Designing a nanobody against ribosomal protein bS18 alanine N-acetyltransferase

The target was the [ribosomal protein bS18]-alanine N-acetyltransferase from Pseudomonadota, an enzyme that acetylates the amino terminus of bS18.

Target sequence: MTEADLDAVLKIEYAAFSHPWTRGIFQDALKSYECWLMFEGGQQVGHGVIQVILDEAHLLNITVKPQNQGRGLGLRLLEYLMTRARERRALECFLEVRASNGAAYRLYERYGFNEVGRRRDYYPTAGGREDALVMVCTLLD

The site spanned a stretch of beta strands and the neighboring loops and helix, and the binder was a nanobody of 115 residues.

Starting design: QVQLVESGGGLVQAGGSLRLSCAASGFEYGPPVTAWYRQAPGKEREWVAAIFWYRDTTKYADSVKGRFTISRDNAKNTVYLQMNSLKPEDTAVYYCYVLTLLPYWGQGTQVTVSA

A model of the two together, with the target as the first chain:
Amino acid sequence: MTEADLDAVLKIEYAAFSHPWTRGIFQDALKSYECWLMFEGGQQVGHGVIQVILDEAHLLNITVKPQNQGRGLGLRLLEYLMTRARERRALECFLEVRASNGAAYRLYERYGFNEVGRRRDYYPTAGGREDALVMVCTLLD
Amino acid sequence: QVQLVESGGGLVQAGGSLRLSCAASGFEYGPPVTAWYRQAPGKEREWVAAIFWYRDTTKYADSVKGRFTISRDNAKNTVYLQMNSLKPEDTAVYYCYVLTLLPYWGQGTQVTVSA
């Protein structure tokens, strides 16, 4: 991912989330994080952002275009991002997910993430805030 | 608005000690990672120490292991770097770094170790 990709990235991001990452957040992520695009058949279908600090990975964003969801693309993107984390010598990956996002939670559980914590009122909602669930995956083998 | 304020730098003789503080504001929750970096004149910024929130673990660069200790005070939302047995090679500007959704850097505090 580069600065030139952000128009397409934001189009997907805004279609997928009620509280999407902004252009400014992606611009800062490009300076500091690994930012990846996902293509299927030459068409951009998603993106992901990870950070590895020493031996600890953080999955910061994983997004699949709404019309392409439910086809296993989320798992394929997650597998690639976790391969990147292993190549960076990460031993574990942490993430935070909206408590209401059952689909993402099940995706992460299916891959091998386990819930280890909760951050109360972490995410904004239309009428207030909601909790984040904290999940971890061991990146052995 | 996130703000990071480093303090505790200064001039110290070799073998002496200093304690750096990084006070964070604008967070409702402790950040997943807080770290110290340093940059000597004409050199690249290098990592020194980190503390991870999820497992409350600490990590150190080989050059400072056994001499430096990172710790946190959650009530004050402050992370400390205790620097013992200081050497002239430790002379640098020390920066606090915080990982959240966005990376944040402090302005830095000067540490000067005289022979």
């Amino acid at each position: 991912m580069t600065e030139a990709d952000l128009d397409a990235v934001l189009k997907i991001e805004y279609a997928a989330f009620s509280h999407p990452w902004t252009r400014g957040i992606f611009q800062d992520a490009l300076k500091s994080y690994e930012c990846w695009l996902m293509f299927e058949g030459g068409q951009q279908v998603g993106h992901g952002v990870i950070q590895v600090i020493l031996d600890e990975a953080h999955l910061l964003n994983i997004t699949v275009k709404p019309q392409n969801q439910g086809r296993g693309l989320g798992l394929r993107l997650l597998e690639y991002l976790m391969t990147r984390a292993r190549e960076r010598r990460a031993l574990e990956c942490f993430l935070e997910v909206r408590a209401s996002n059952g689909a993402a939670y099940r995706l992460y559980e299916r891959y091998g993430f386990n819930e280890v914590g909760r951050r109360r009122d972490y995410y904004p909602t239309a009428g207030g805030r909601e909790d984040a669930l904290v999940m971890v995956c061991t990146l052995l083998d | 608005q996130v703000q990071l304020v480093e303090s505790g730098g200064g001039l110290v003789q070799a073998g002496g000690s200093l304690r750096l503080s990084c006070a964070a504001s604008g967070f409702e929750y402790g950040p997943p990672v807080t770290a110290w970096y340093r940059q000597a004149p004409g050199k690249e910024r290098e990592w020194v120490a980190a503390i991870f929130w999820y497992r409350d673990t600490t990590k150190y660069a080989d050059s400072v292991k056994g001499r430096f200790t990172i710790s946190r005070d959650n009530a004050k939302n402050t992370v400390y770097l205790q620097m013992n047995s200081l050497k002239p090679e430790d002379t640098a500007v020390y920066y606090c770094y915080v990982l959240t959704l966005l990376p944040y850097w402090g302005q830095g505090t000067q540490v000067t170790v005289s022979a």

Residues are numbered sequentially along each chain, not by an antibody convention. All structures, and all verdicts on whether a swap helped binding, were computed rather than measured.

At the start, the binder's Val33, Trp47, Phe52 and Leu99 gathered around the target's hydrophobic Ile53 and Leu54. Binder Tyr54 hydrogen-bonded to target Glu96, while binder Arg55 and Lys59 formed salt bridges with target Glu92 and Asp55. CDR1 reached the target's Arg119 and Arg120, and CDR3 lay against its Trp21, Ile25 and Tyr33.

1. Adding L99E to the binder was predicted to weaken binding. Leu99 in CDR3 had rested against target Tyr33, Ile53 and His58, and the variant could not be placed reliably on the target. Burying a carboxylate among these largely nonpolar neighbors was probably costly. The starting sequence remained the working design.

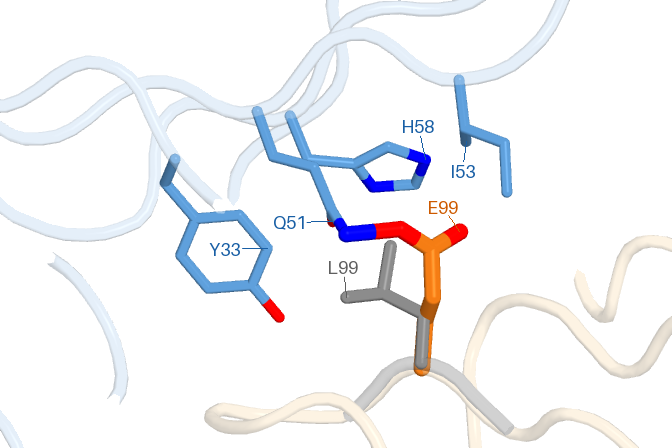
L99E beside target Tyr33, Gln51, Ile53 and His58, with the old side chain in gray, the new one in orange and target residues in blue. Throughout, dashed lines are the polar contacts of just the one model drawn; the text counts only contacts that most of the models share.

2. L99Y+P103A brought a predicted loss of affinity and was dropped. Both original CDR3 residues had touched target Tyr33, and the new contacts were uncertain. Tyrosine may have been too bulky, or losing proline may have loosened the loop, but the pairing left the cause open.

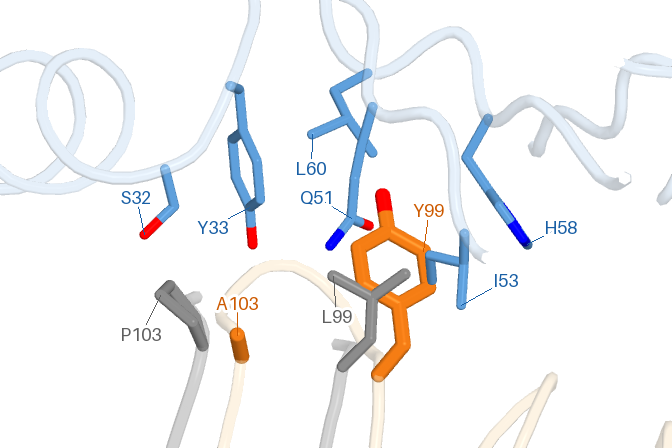
L99Y+P103A with target Ser32, Tyr33, Gln51, Ile53, His58 and Leu60.

3. The T100V variant looked like a worse binder than the working design in the prediction and was set aside. Thr100 in CDR3 had only grazed target Tyr33 and Leu60. Valine replaced its hydroxyl with a methyl, but those faint contacts did not explain the loss, and no dependable complex emerged.

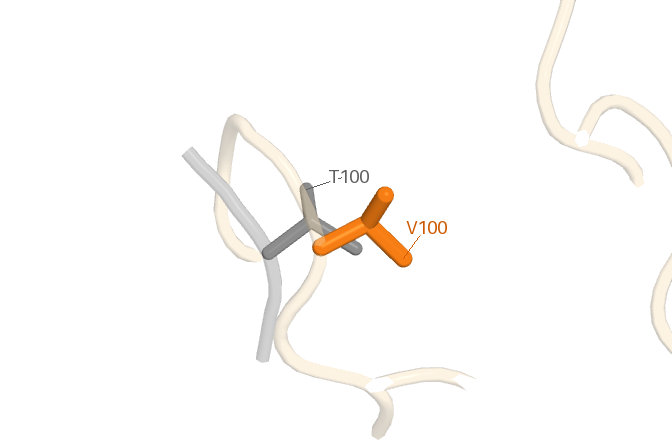
T100V laid onto the earlier design's pose, with no target residue close enough to draw.

4. With Y29F+L101I, binding was expected to stay about the same. In CDR1, Phe29 gave up tyrosine's contact with target Arg119 and its hydrogen bond to the Arg120 backbone, lying instead along Arg120, Asp121 and Tyr122. In CDR3, Ile101 still met target Trp21. Elsewhere, binder Trp53 and Pro103 reached target Arg119 and Ser32, while binder Phe52 left target Ile53 and binder Arg55 lost its salt bridge. Gains and losses may have canceled, and neither swap was kept.

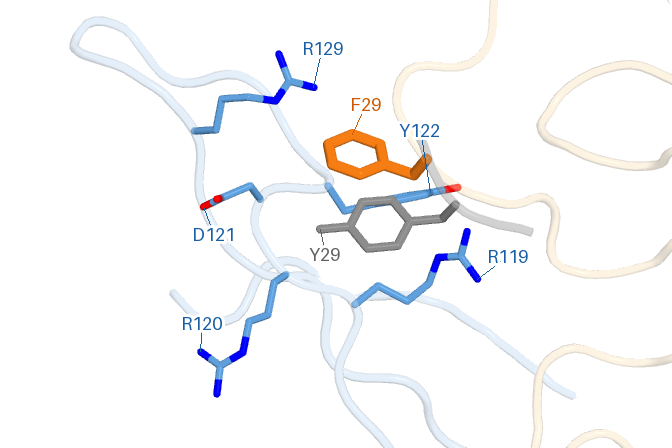
Y29F with target Arg119, Arg120, Asp121, Tyr122 and Arg129.

5. V33T lowered predicted affinity and was discarded. Val33 in CDR1 had sat against target Ile53 and His58. The variant's placement was uncertain, but since threonine has nearly valine's shape, the likely problem was a hydroxyl where a nonpolar group had fitted.

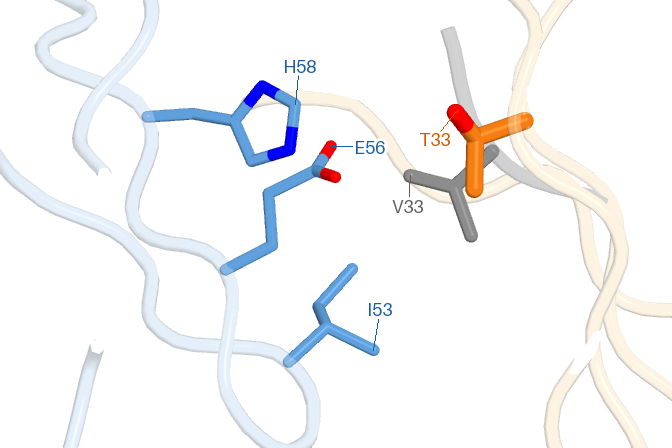
V33T laid onto the earlier design's pose, near target Ile53, Glu56 and His58.

6. The E28W+V33G variant was modelled as a poorer binder than the working design, which stayed unchanged. In CDR1, Glu28 had only brushed target Asp121 and Arg129, whereas glycine removed the side chain that met target Ile53 and His58. That deletion was a plausible cause, though without a trustworthy structure the large tryptophan could not be excluded.

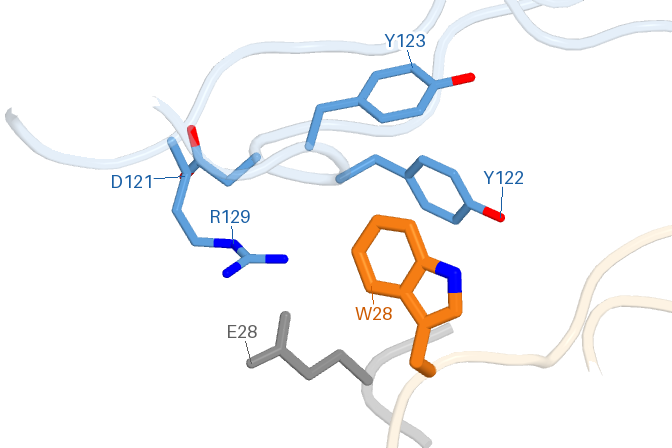
E28W laid onto the earlier design's pose, near target Asp121, Tyr122, Tyr123 and Arg129.

7. Adding R55S was predicted to tighten binding. This CDR2 position traded its salt bridge with target Glu92 for a hydrogen bond to Glu56 and contact with Phe94. Next door, binder Tyr54 settled against target Glu96 and gained a hydrogen bond to Arg119, while binder Tyr29 reached target Tyr122. The shorter side chain may have let the loop seat more closely, outweighing the lost charge pair. This variant became the working design.

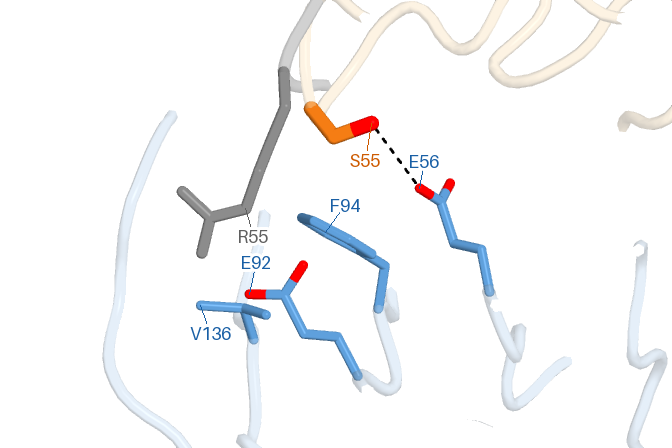
R55S with target Glu56, Glu92, Phe94 and Val136.

8. G30L+S55G gave a computed drop in affinity and was not kept. The backbone of Gly30 in CDR1 had hydrogen-bonded to target Arg119, and binder Ser55 had bonded to target Glu56. No reliable arrangement was found. Leucine may have strained a backbone shape suited to glycine, or the serine hydroxyl may have been missed.

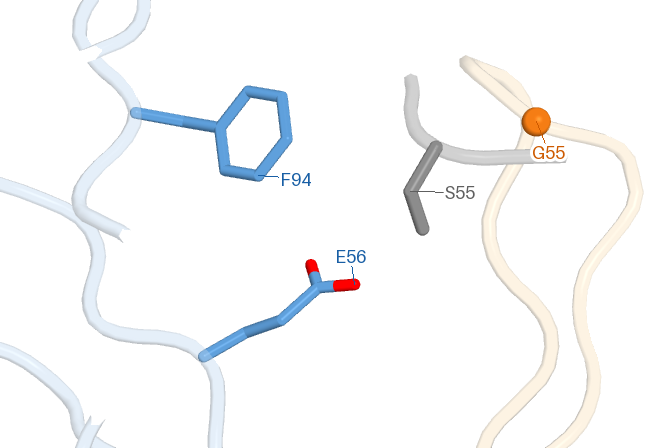
S55G with target Glu56 and Phe94.

9. The G30K+Y54N variant looked far worse than the working design in predicted binding and was rejected. Tyr54 in CDR2 had nestled among target His58, Phe94 and Val134 while hydrogen-bonding to Glu96 and Arg119. The new geometry was unresolved, but asparagine was probably too short to do both jobs, and lysine may have brought a positive charge too near target Arg119.

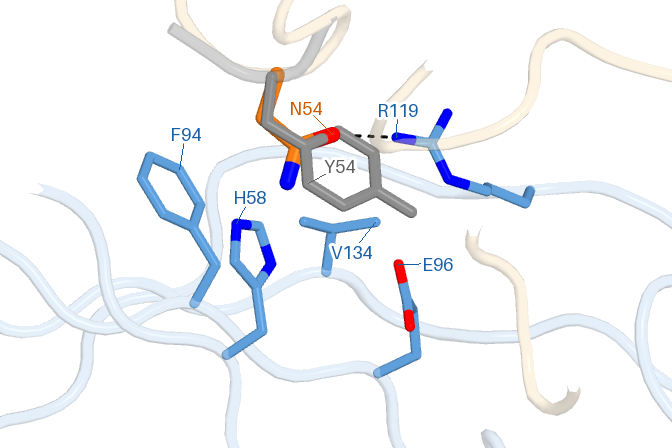
Y54N with target His58, Phe94, Glu96, Arg119 and Val134.

10. Introducing F52L was expected to make binding much weaker. Phe52 in CDR2 had covered target Ile53, Leu54 and Glu56, and the variant had no convincing fit. Since leucine is also hydrophobic, the ring's size and flat face seemed to matter. Phenylalanine stayed.

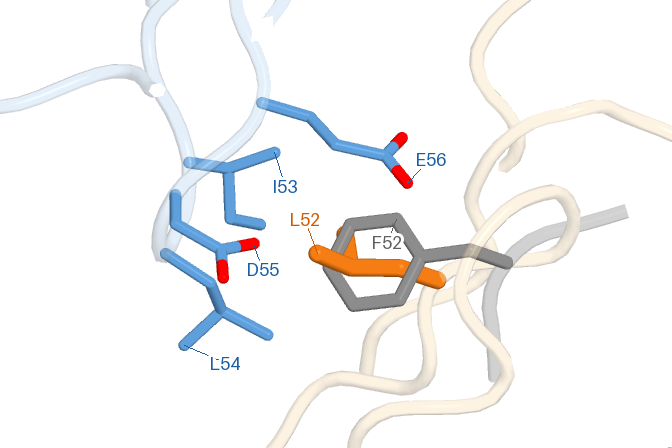
F52L with target Ile53, Leu54, Asp55 and Glu56.

11. Y54F+L102Y produced a large predicted affinity loss and was dropped. Phenylalanine lacked the hydroxyl that tyrosine had offered target Glu96 and Arg119, while CDR3 position 102, previously against target Ile25, became bulkier. Either lost hydrogen bonds or crowding could have been responsible, and the modelled complex was too uncertain to say.

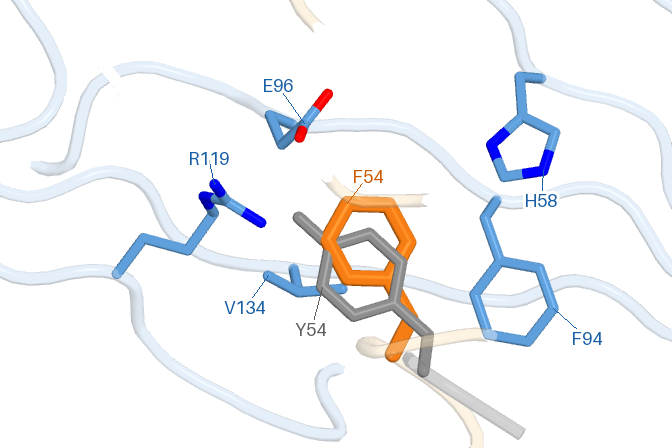
Y54F with target His58, Phe94, Glu96, Arg119 and Val134.

12. The Y97W+T100W variant was computed to bind far less well than the working design and went no further. In CDR3, Tyr97 had lightly touched target Tyr33, Gln51 and Ile53, and Thr100 had skimmed target Tyr33 and Leu60. Light contact need not mean spare room, and two tryptophans may have overfilled the space, though no credible structure showed this.

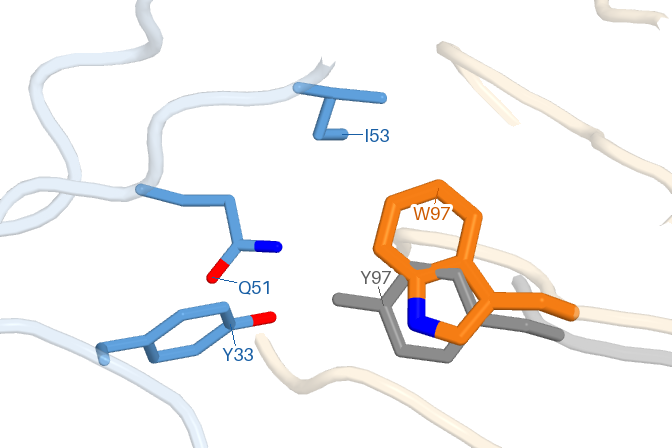
Y97W with target Tyr33, Gln51 and Ile53.

13. Adding E28R+Y54M was predicted to weaken binding sharply, and neither swap was retained. Methionine offered neither the ring nor the hydroxyl of binder Tyr54, and binder position 28 reversed its charge near target Arg129. The variant's contacts could not be assigned. Every replacement of Tyr54 so far had fared very badly, although each came with a second swap.

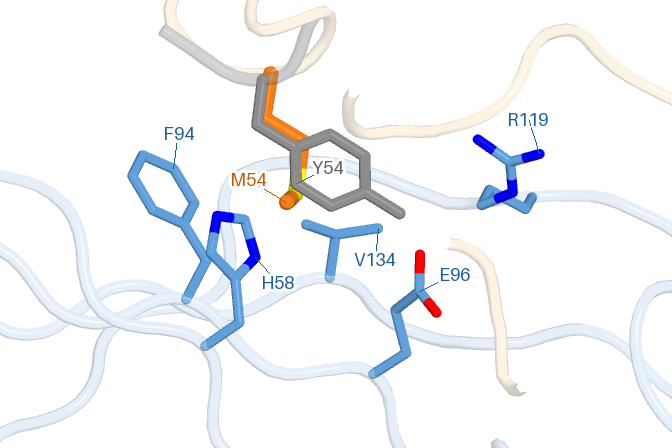
Y54M with target His58, Phe94, Glu96, Arg119 and Val134.

14. P32K+L99S produced a large predicted affinity gain. Pro32 in CDR1 had scarcely reached target His58, Glu96 and Arg119, whereas lysine lay along His58 and formed a salt bridge with Glu96. In CDR3, Ser99 exchanged leucine's contacts with target Tyr33, Gln51, Ile53 and His58 for a hydrogen bond to Gln51. Binder Val33 lost touch with target His58, as did binder Phe52 with target Ile53. Small, neutral serine may have fitted where glutamate and tyrosine had not, and lysine plausibly suited its acidic partner, but neither swap could be credited alone. Both entered the working design.

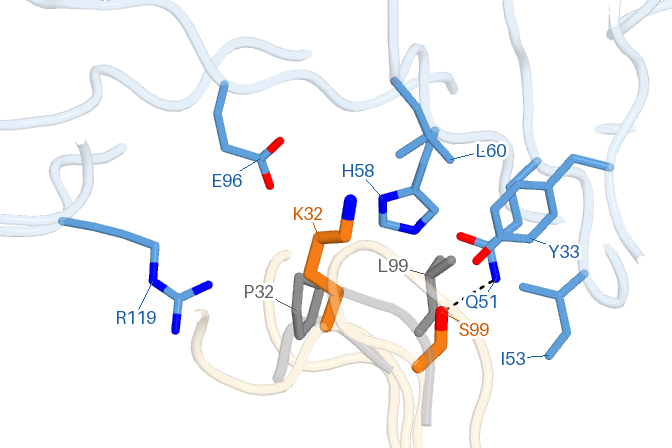
P32K+L99S with target Tyr33, Gln51, Ile53, His58, Glu96 and Arg119.

15. The A50I variant looked like a better binder than the working design in the prediction. Ala50 in CDR2 had hardly reached target Leu54, but isoleucine pressed against it, probably filling a hydrophobic gap. Binder Phe52 also regained target Ile53, and binder Tyr29 met target Pro124. The swap was carried forward.

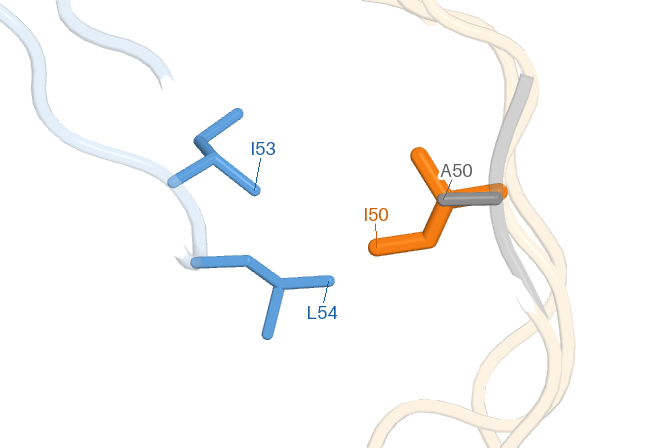
A50I with target Ile53 and Leu54.

16. Adding F52L to this newer working design was predicted to make binding far weaker. Leu52 kept contact with target Glu56 but lost Ile53 and Leu54. Binder Ile50 picked up target Ile53, while binder Tyr97 lost its contact there. The larger neighbor at position 50 apparently could not substitute for the ring, so Phe52 remained.

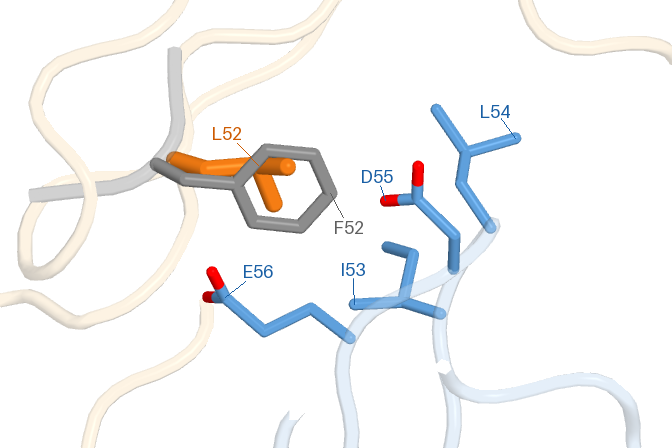
F52L beside target Ile53, Leu54, Asp55 and Glu56.

17. K59R left predicted affinity about level. At this CDR2 position, arginine preserved both the contact with target Leu54 and the salt bridge with Asp55, suggesting that either long, positive side chain could serve. The working design kept lysine.

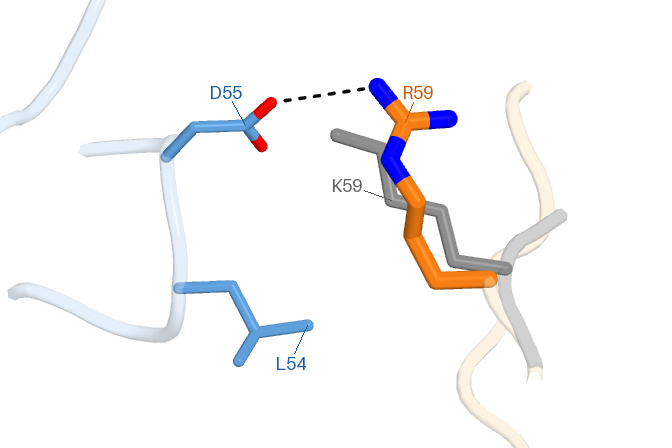
K59R with target Leu54 and Asp55.

The best design overall came from trial 15 and carried P32K+A50I+R55S+L99S. It was predicted to bind far better than the start, and its interface was modelled with confidence.

Final design: QVQLVESGGGLVQAGGSLRLSCAASGFEYGPKVTAWYRQAPGKEREWVAIIFWYSDTTKYADSVKGRFTISRDNAKNTVYLQMNSLKPEDTAVYYCYVSTLLPYWGQGTQVTVSA

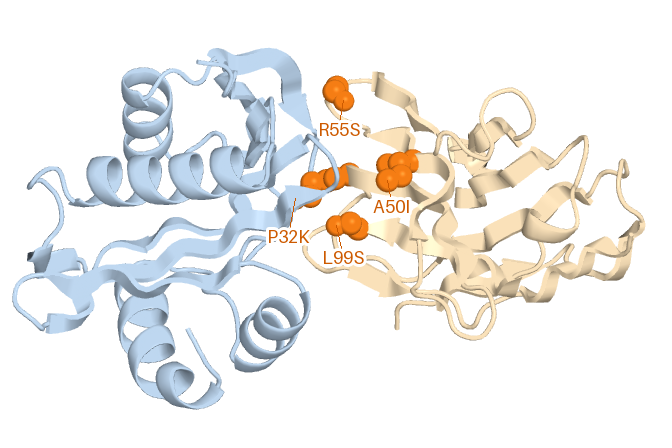
The whole final complex, with the target in pale blue, the binder in pale orange and side chains that differ from the start as orange spheres.

Against this target, the predictions favored hydrophobic cover over its Ile53 and Leu54, supplied by the binder's aromatic Phe52 together with Val33, Trp47 and Ile50. Around that patch they favored matched polar partners: binder Tyr54 for target Glu96 and Arg119, a small serine at binder position 55 for target Glu56, and lysine or arginine at binder position 59 for target Asp55. Binder Lys32 and Ser99, facing target Glu96 and Gln51, were favored as a pair. At the edges, binder Tyr29 lay on the target loop from Tyr122 to Pro124, and binder Leu101, Leu102 and Pro103 covered target Trp21, Ile25 and Tyr33.

The predictions most clearly disfavored leucine at binder position 52, and also threonine at 33, glutamate at 99 and valine at 100. With less certainty, because the swaps came in pairs, they argued against replacing binder Tyr54 or Gly30 and against putting larger aromatic side chains into CDR3.